Fitting a nanobody to a DUF3224 protein

How does a binder cover greasy side chains while satisfying the polar groups beside them? This site, on a DUF3224 domain-containing protein from Gammaproteobacteria, poses that problem: its strands display leucine, isoleucine and methionine close to arginine, glutamine and exposed backbone. All structures and outcomes here are computed predictions, not laboratory measurements.

Target sequence: MKASGTFDINLDPQNDAFAPVGRIIIDKTYLGDLSGSGIGQMISKRTPDGHAAYAAIEEFNGELNGKSGGFTLLHQGLMSADSQQLHIQIIEGSGHGDLVGISGTLDIIQSEQSHSYQLHFELSED

Starting nanobody: QVQLQQSGGGLVQAGGSLRLSCAASGRAFRTDNMGWFRQAPGKEREFVGGISRLIRVTTYADSVRGRFTISRDDAKATVYLQMNSLKPEDTAVYYCATGQDDLRMYTVEGYDIWGQGTQVTVSS

The two are predicted to dock like this:
Amino acid sequence: MKASGTFDINLDPQNDAFAPVGRIIIDKTYLGDLSGSGIGQMISKRTPDGHAAYAAIEEFNGELNGKSGGFTLLHQGLMSADSQQLHIQIIEGSGHGDLVGISGTLDIIQSEQSHSYQLHFELSED
Amino acid sequence: QVQLQQSGGGLVQAGGSLRLSCAASGRAFRTDNMGWFRQAPGKEREFVGGISRLIRVTTYADSVRGRFTISRDDAKATVYLQMNSLKPEDTAVYYCATGQDDLRMYTVEGYDIWGQGTQVTVSS
Repeated sequence: MKASGTFDINLDPQNDAFAPVGRIIIDKTYLGDLSGSGIGQMISKRTPDGHAAYAAIEEFNGELNGKSGGFTLLHQGLMSADSQQLHIQIIEGSGHGDLVGISGTLDIIQSEQSHSYQLHFELSED
Repeated sequence: QVQLQQSGGGLVQAGGSLRLSCAASGRAFRTDNMGWFRQAPGKEREFVGGISRLIRVTTYADSVRGRFTISRDDAKATVYLQMNSLKPEDTAVYYCATGQDDLRMYTVEGYDIWGQGTQVTVSS
């Protein structure tokens, strides 16, 4: 199954005195087939040679095609001058409400007008 | 050494549109955060909007959200700021910048390399 739409995002950098990597609060508003909020935490690191990575945990709460509930997303991003990889997946077992048993992956498409997403998902039988 | 060359700008009536360009070189364009800032006379330089390739997001200051759009052309190593529905309070020198500090993407301190600035004047 596929769900699509757009999102708005705010990033709120944090000051962690003893942490070796930076932490940012992610605050998304999902529009379209997902409708609701995504609140997460991201950590990231850049190397002097121009490689970078981020990891995040994001909690979605709202509706998917009118089904009310939520789930947790795990983000893994890797970047260099010549490549960019982003894997975002639903943590299996994290679905709640009408979304119990959800699994899948999320793609982010950065365009000139907006951020688009495509969620590829399955709902296990109840 | 990375350099940013800005173009665009000028005089426009309120409600009009302008597109600013920022041509970057090399590794900075592919990996760095790219930001747009502006400075009105007598004021501090303020964040307008920015783009992150690492997390694939574009962010905007509240004062311009819905009116301004950031885009990029990888073939030309260029970032654009499309400014629509311009208001007299948008009058400022506009700067593009690049940086690698993901914790300071909204502030001047997060950016190391700056373009020369482009004047935008919006008449009432």

Residues are numbered sequentially along each chain, without an antibody numbering scheme. The nanobody's binding loops are CDR1, CDR2 and CDR3. Each trial mutates the incumbent, the best design so far, and is compared with it.

Trial 1. What happens with serine in place of Asp102, asparagine in place of Leu103 and phenylalanine in place of Met105, all in CDR3? Prediction: The set is advantageous and becomes the incumbent. Ser102 hydrogen-bonds to target Arg46, replacing a salt bridge, while binder Asp32 forms a new bridge to that arginine. Asn103 keeps only target Pro13 from the leucine's wider patch, and Phe105 covers target Leu11 as methionine did. Reorganized pairing around the arginine may explain the gain.

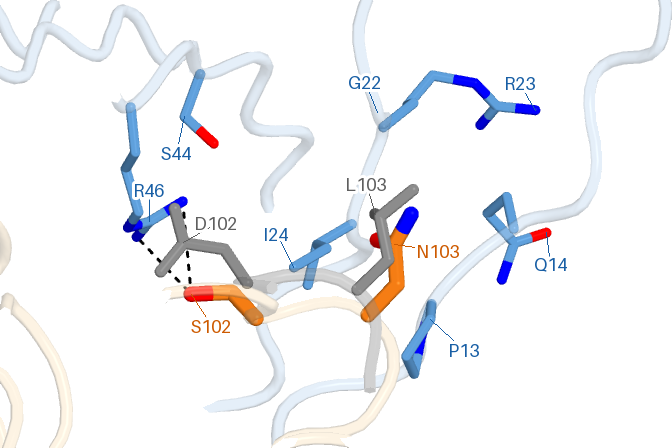
Asparagine in place of Leu103 and serine in place of Asp102 near target Pro13, Ile24 and Arg46, with old side chains gray, new ones orange and target residues blue. Throughout, dashed lines are the polar contacts of just the one model drawn; the description keeps to bonds found in a majority of the models.

Trial 2. How does CDR2 take asparagine in place of Ile51, histidine in place of Leu54 and valine in place of Thr59? Prediction: These are expected to hurt badly, leaving no reliable binding arrangement. In the incumbent, Ile51 touches target Gln110, Thr59 hydrogen-bonds to target Ile9's backbone, and Leu54 nestles against target Ala52, Ala53, Tyr54, Leu78 and Met79. Histidine may be too polar for that hydrophobic patch, and valine lacks threonine's hydroxyl.

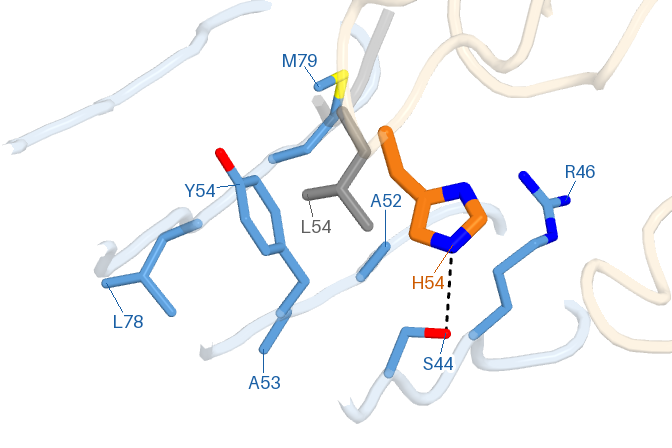
Histidine in place of Leu54, with target Ala52, Tyr54, Leu78 and Met79.

Trial 3. What about lysine in place of Arg30 in CDR1, glycine in place of Ile55 in CDR2 and leucine in place of Phe105? Prediction: The combination is severely damaging, and the model cannot place the binder with confidence. Arg30 normally rests on target Ala81, Phe105 on target Leu11, and Ile55 on target Leu11, Met42 and Tyr54. Glycine removes that last side chain entirely, plausibly leaving a hydrophobic gap.

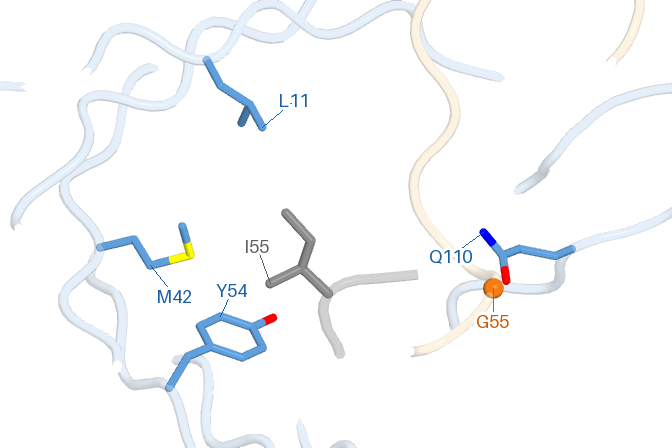
Glycine in place of Ile55, overlaid on the incumbent's pose, with target Leu11, Met42 and Tyr54.

Trial 4. What follows from histidine in place of Ser52, glutamate in place of Leu54 and glycine in place of Tyr106? Prediction: The design fares far worse, with no dependable pose. Ser52 only grazes target Gln110, but Tyr106 in CDR3 both covers target Leu11 and hydrogen-bonds to its backbone, which glycine cannot reproduce. Glutamate would also put a charge into Leu54's greasy seat, a likely penalty.

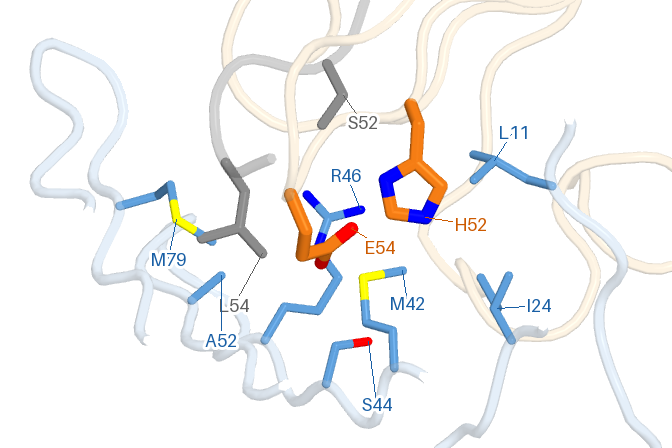
Glutamate in place of Leu54 and histidine in place of Ser52, with target Leu11, Met42, Ala52 and Met79.

Trial 5. How does the binder fare with glycine in place of Asp32, leucine in place of Ile55 and alanine in place of Tyr106? Prediction: Heavy damage is expected, and the docking becomes uncertain. Glycine cannot make Asp32's salt bridge to target Arg46, and alanine offers target Leu11 little cover. Leucine stays hydrophobic but branches differently, possibly fitting target Met42 and Tyr54 less well.

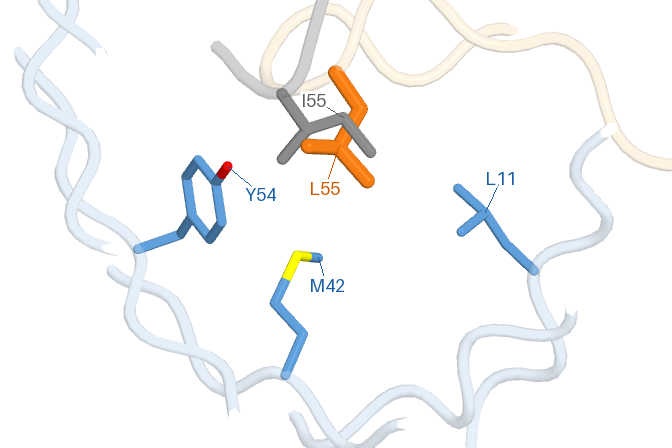
Leucine in place of Ile55, with target Leu11, Met42 and Tyr54.

Trial 6. What comes of alanine in place of Arg30, aspartate in place of Arg56 and valine in place of Tyr106? Prediction: Together they are strongly damaging, and no trustworthy complex emerges. The incumbent's Arg56, in CDR2, lies along target Leu86, Ile108 and Gln110; short, negative aspartate probably cannot substitute. The mutations also shorten the side chains facing target Ala81 and Leu11, so the cause remains unassigned.

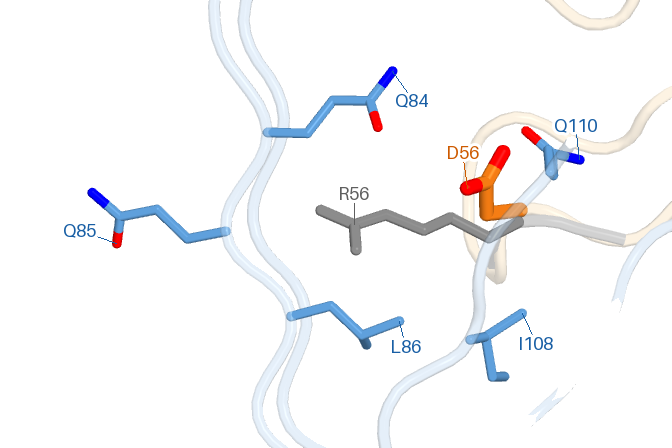
Aspartate in place of Arg56, overlaid on the incumbent's pose, with target Leu86, Ile108 and Gln110.

Trial 7. What is the effect of tyrosine in place of Leu54, leucine in place of Arg56 and glutamate in place of Gln100? Prediction: They should hurt greatly, as the binder finds no convincing position. Tyrosine may crowd the patch around target Met79, and leucine lacks arginine's reach and polar tip. Gln100 in CDR3 sits against target Arg46, where a negative charge looks attractive, but any benefit is hidden.

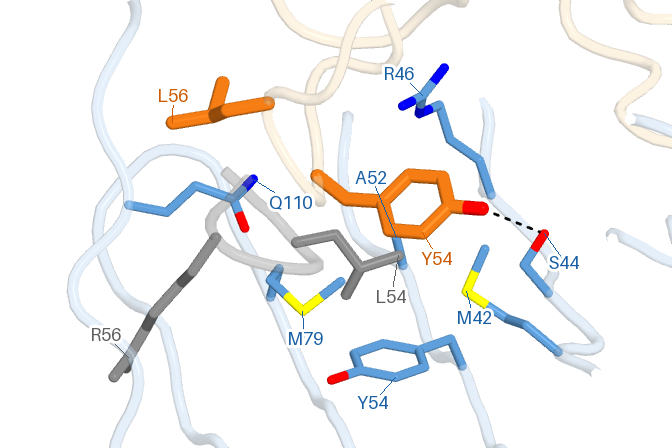
Tyrosine in place of Leu54 and leucine in place of Arg56, with target Ala52, Tyr54, Met79 and Gln110.

Trial 8. Where do leucine in place of Ile51, glutamine in place of Ile55 and arginine in place of Tyr106 lead? Prediction: The variant falls far behind and has no well-defined pose. The change beside target Gln110 is conservative, but the others bring polar groups to positions covering target Leu11, Met42 and Tyr54. Burying them without partners would probably be costly.

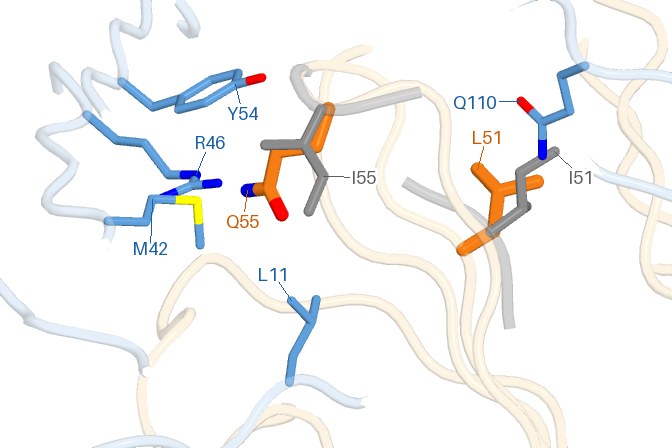
Glutamine in place of Ile55 and leucine in place of Ile51, with target Leu11, Met42, Tyr54 and Gln110.

Trial 9. What about tyrosine in place of Asp32, asparagine in place of Arg53 and tyrosine in place of Arg56? Prediction: This set is very damaging, leaving the binder's placement unresolved. The charge that pairs with target Arg46 disappears. Asparagine is probably too short to copy Arg53's hydrogen bonds to the backbone of target Ser80 and Ala81, and a rigid ring may not follow Arg56's path along target Leu86.

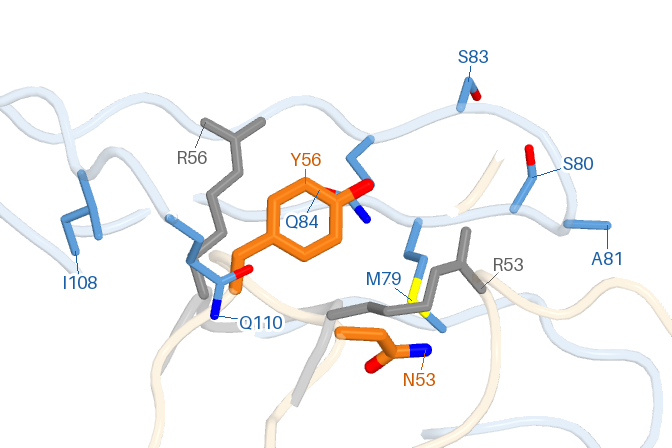
Tyrosine in place of Arg56 and asparagine in place of Arg53, overlaid on the incumbent's pose, with target Ser80, Ala81 and Ile108.

Trial 10. What happens with phenylalanine in place of Ser52, lysine in place of Gln100 and valine in place of Tyr106? Prediction: These are expected to help, and all are carried forward. Phe52 reaches target Leu11, which serine did not. Val106 gives up tyrosine's hydrogen bond but touches both target Leu11 and Pro13, while Lys100 scarcely meets target Arg46. Better hydrophobic cover plausibly drives the gain. Valine also appears in trial 6, so that loss may stem from its companions.

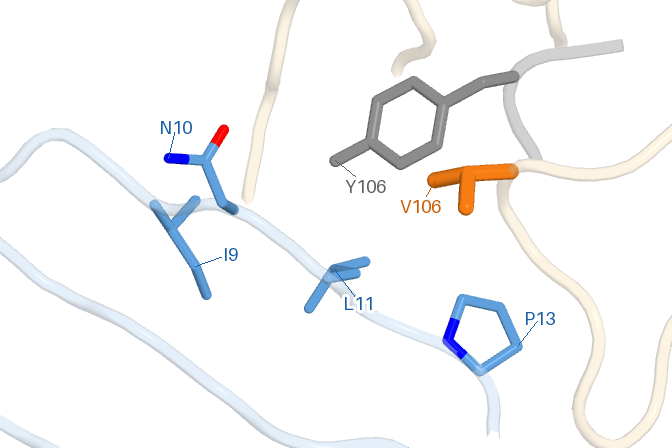
Valine in place of Tyr106, with target Leu11 and Pro13.

Trial 11. How do serine in place of Asp32, serine in place of Arg56 and phenylalanine in place of Thr58 play out? Prediction: They are highly damaging, and the binder shifts. Ser32 loses the bridge to target Arg46, and Ser56 abandons target Leu86 and Ile108. Phe58 gains packing against target Glu112, Gln113 and His115, but binder Val57 and Thr59 lose their hydrogen bonds to target Gln110 and Ile9. The ring apparently cannot repay those losses.

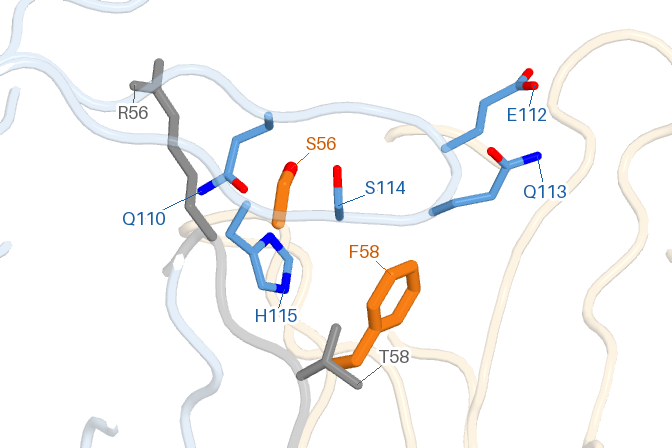
Serine in place of Arg56 and phenylalanine in place of Thr58, with the incumbent overlaid on the new pose, near target Gln110, Glu112 and His115.

Trial 12. What results from aspartate in place of Asn33 in CDR1, with serine in place of Gly99 and glycine in place of Arg104 in CDR3? Prediction: The combination is advantageous and becomes the incumbent. Asp33 forms a salt bridge to target Arg46, where asparagine had no lasting contact; Ser99, like glycine, only brushes that arginine. Gly104 surrenders contacts with target Pro13, Gln14 and Asn15, yet binder Asn103 now hydrogen-bonds to target Arg46 and binder Thr107 meets target Pro13. The new charge pair and a resettled loop may both contribute.

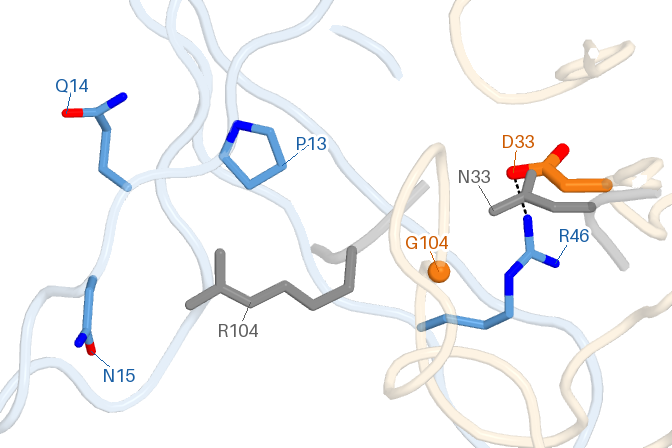
Glycine in place of Arg104 and aspartate in place of Asn33, with target Pro13, Gln14, Asn15 and Arg46.

Trial 13. What of valine in place of Ile55, histidine in place of Asn103 and valine in place of Phe105? Prediction: A large loss is expected. Val55 retains target Met42 and Tyr54. His103 leans on target Ser44 and Lys45 without asparagine's hydrogen bonds to target Ser44 and Arg46. Val105 touches target Pro13 but leaves target Leu11, Ile24 and Met42, so the CDR3 mutations are the likelier causes.

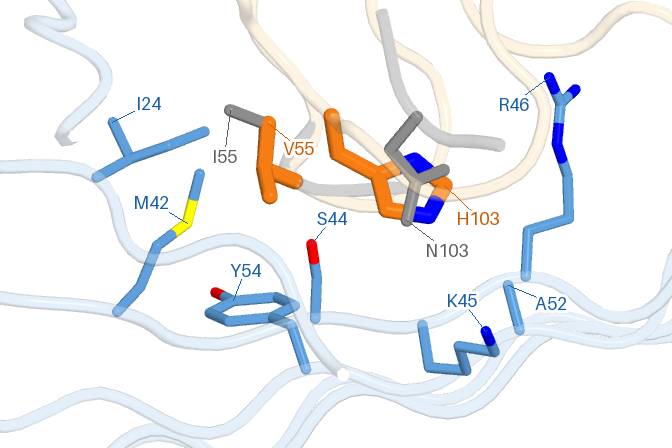
Histidine in place of Asn103 and valine in place of Ile55, with target Met42, Ser44, Arg46 and Tyr54.

Trial 14. How does the design respond to methionine in place of Phe52, glutamate in place of Asp101 and tyrosine in place of Phe105? Prediction: The mutations are damaging. Met52 loses target Leu11, and Glu101 loses target Pro48. Tyr105 preserves the ring's packing and adds a hydrogen bond to target Ser44, which suggests that the cost lies in the other substitutions, though none is tested alone.

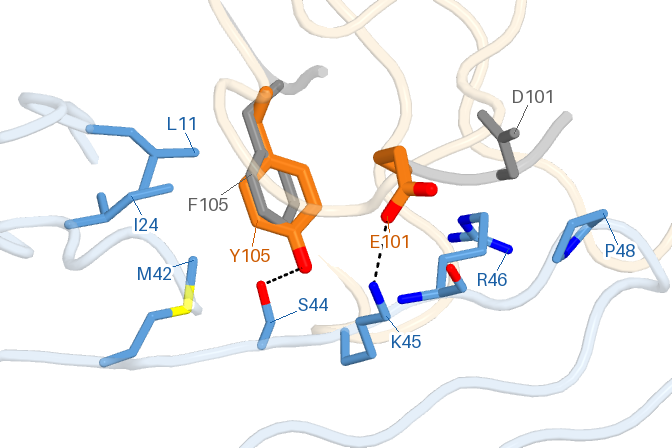
Tyrosine in place of Phe105 and glutamate in place of Asp101, with target Leu11, Ile24, Ser44 and Pro48.

Trial 15. What follows from asparagine in place of Asp33, leucine in place of Asn103 and glutamine in place of Phe105? Prediction: These are expected to hurt substantially. Asn33 forfeits the salt bridge to target Arg46. Leu103 trades its hydrogen bonds for packing on target Ile24, Met42, Ser44 and Tyr54, while Gln105 leaves the ring's hydrophobic seat. The leucine seemingly cannot replace both the aromatic cover and the arginine's partners.

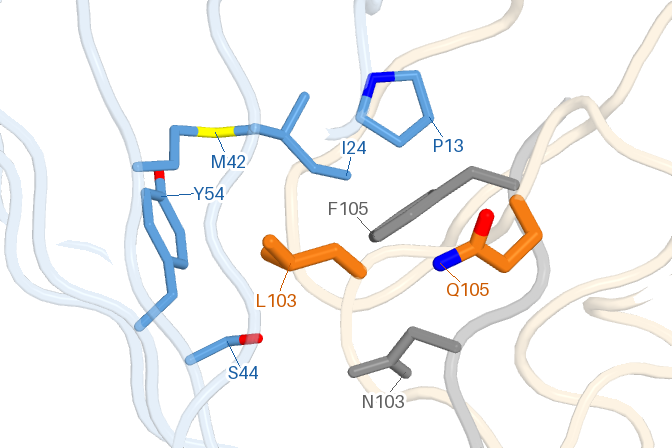
Leucine in place of Asn103 and glutamine in place of Phe105, with the incumbent overlaid on the new pose, near target Ile24, Met42 and Ser44.

Trial 16. What about asparagine in place of Ile51, tyrosine in place of Thr59 and tyrosine in place of Ser102? Prediction: The set is damaging. Positions 51 and 102 remain marginal to the interface. Tyr59 spreads over target Ile9, Asn10 and Leu11, exchanging threonine's hydrogen bond to the Ile9 backbone for one to Asn10. Binder Leu54 and Arg56 lose their hydrogen bonds to target Gln84, perhaps because the larger side chain displaces CDR2.

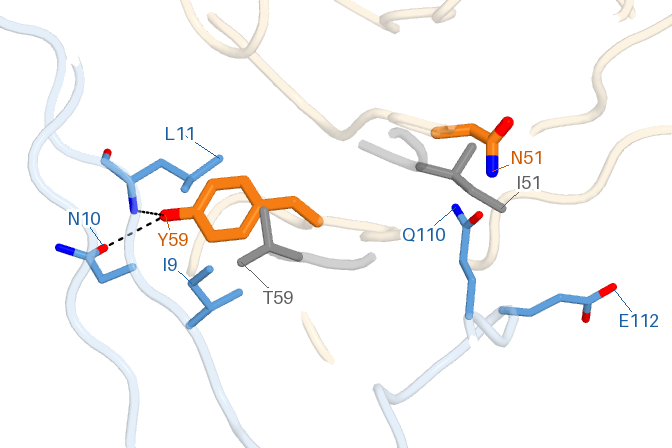
Tyrosine in place of Thr59 and asparagine in place of Ile51, with target Ile9, Asn10, Leu11 and Gln110.

The overall best is the design from trial 12, which also carries the mutations of trials 1 and 10. It is predicted to be far better than the start, with a confidently modelled interface.

Final nanobody: QVQLQQSGGGLVQAGGSLRLSCAASGRAFRTDDMGWFRQAPGKEREFVGGIFRLIRVTTYADSVRGRFTISRDDAKATVYLQMNSLKPEDTAVYYCATSKDSNGFVTVEGYDIWGQGTQVTVSS

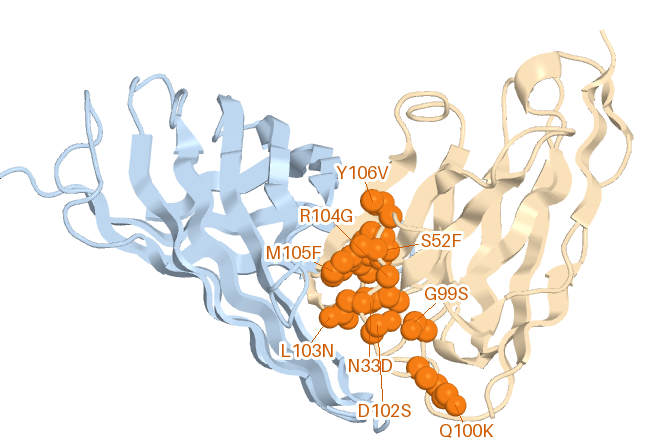
The final complex, with the target pale blue, the binder pale orange and side chains that differ from the start as orange spheres.

What does this target want? Every trial combines mutations, so preferences at single positions are inferences. The predictions favor an aliphatic core in CDR2: Leu54 against target Ala52, Tyr54 and Met79, Ile55 against target Met42 and Tyr54, and Val57 against target Phe7, Ile9 and His115. Beside it, they favor the long Arg56 across target Gln84, Leu86 and Ile108, and the small Thr59 bonding to target Ile9's backbone.

The target's Leu11, Pro13, Ile24 and Met42 surface appears best covered by aromatic rings at binder positions 52 and 105, with valine at 106. Target Arg46 appears to want a CDR1 carboxylate, here Asp33, and a neutral hydrogen-bonding partner, Asn103. The predictions argue against polar or bulky residues at binder position 54, shrinking 55, replacing Arg56, removing the ring at 105, and adding bulk that gains local contacts while breaking the hydrogen bonds along CDR2.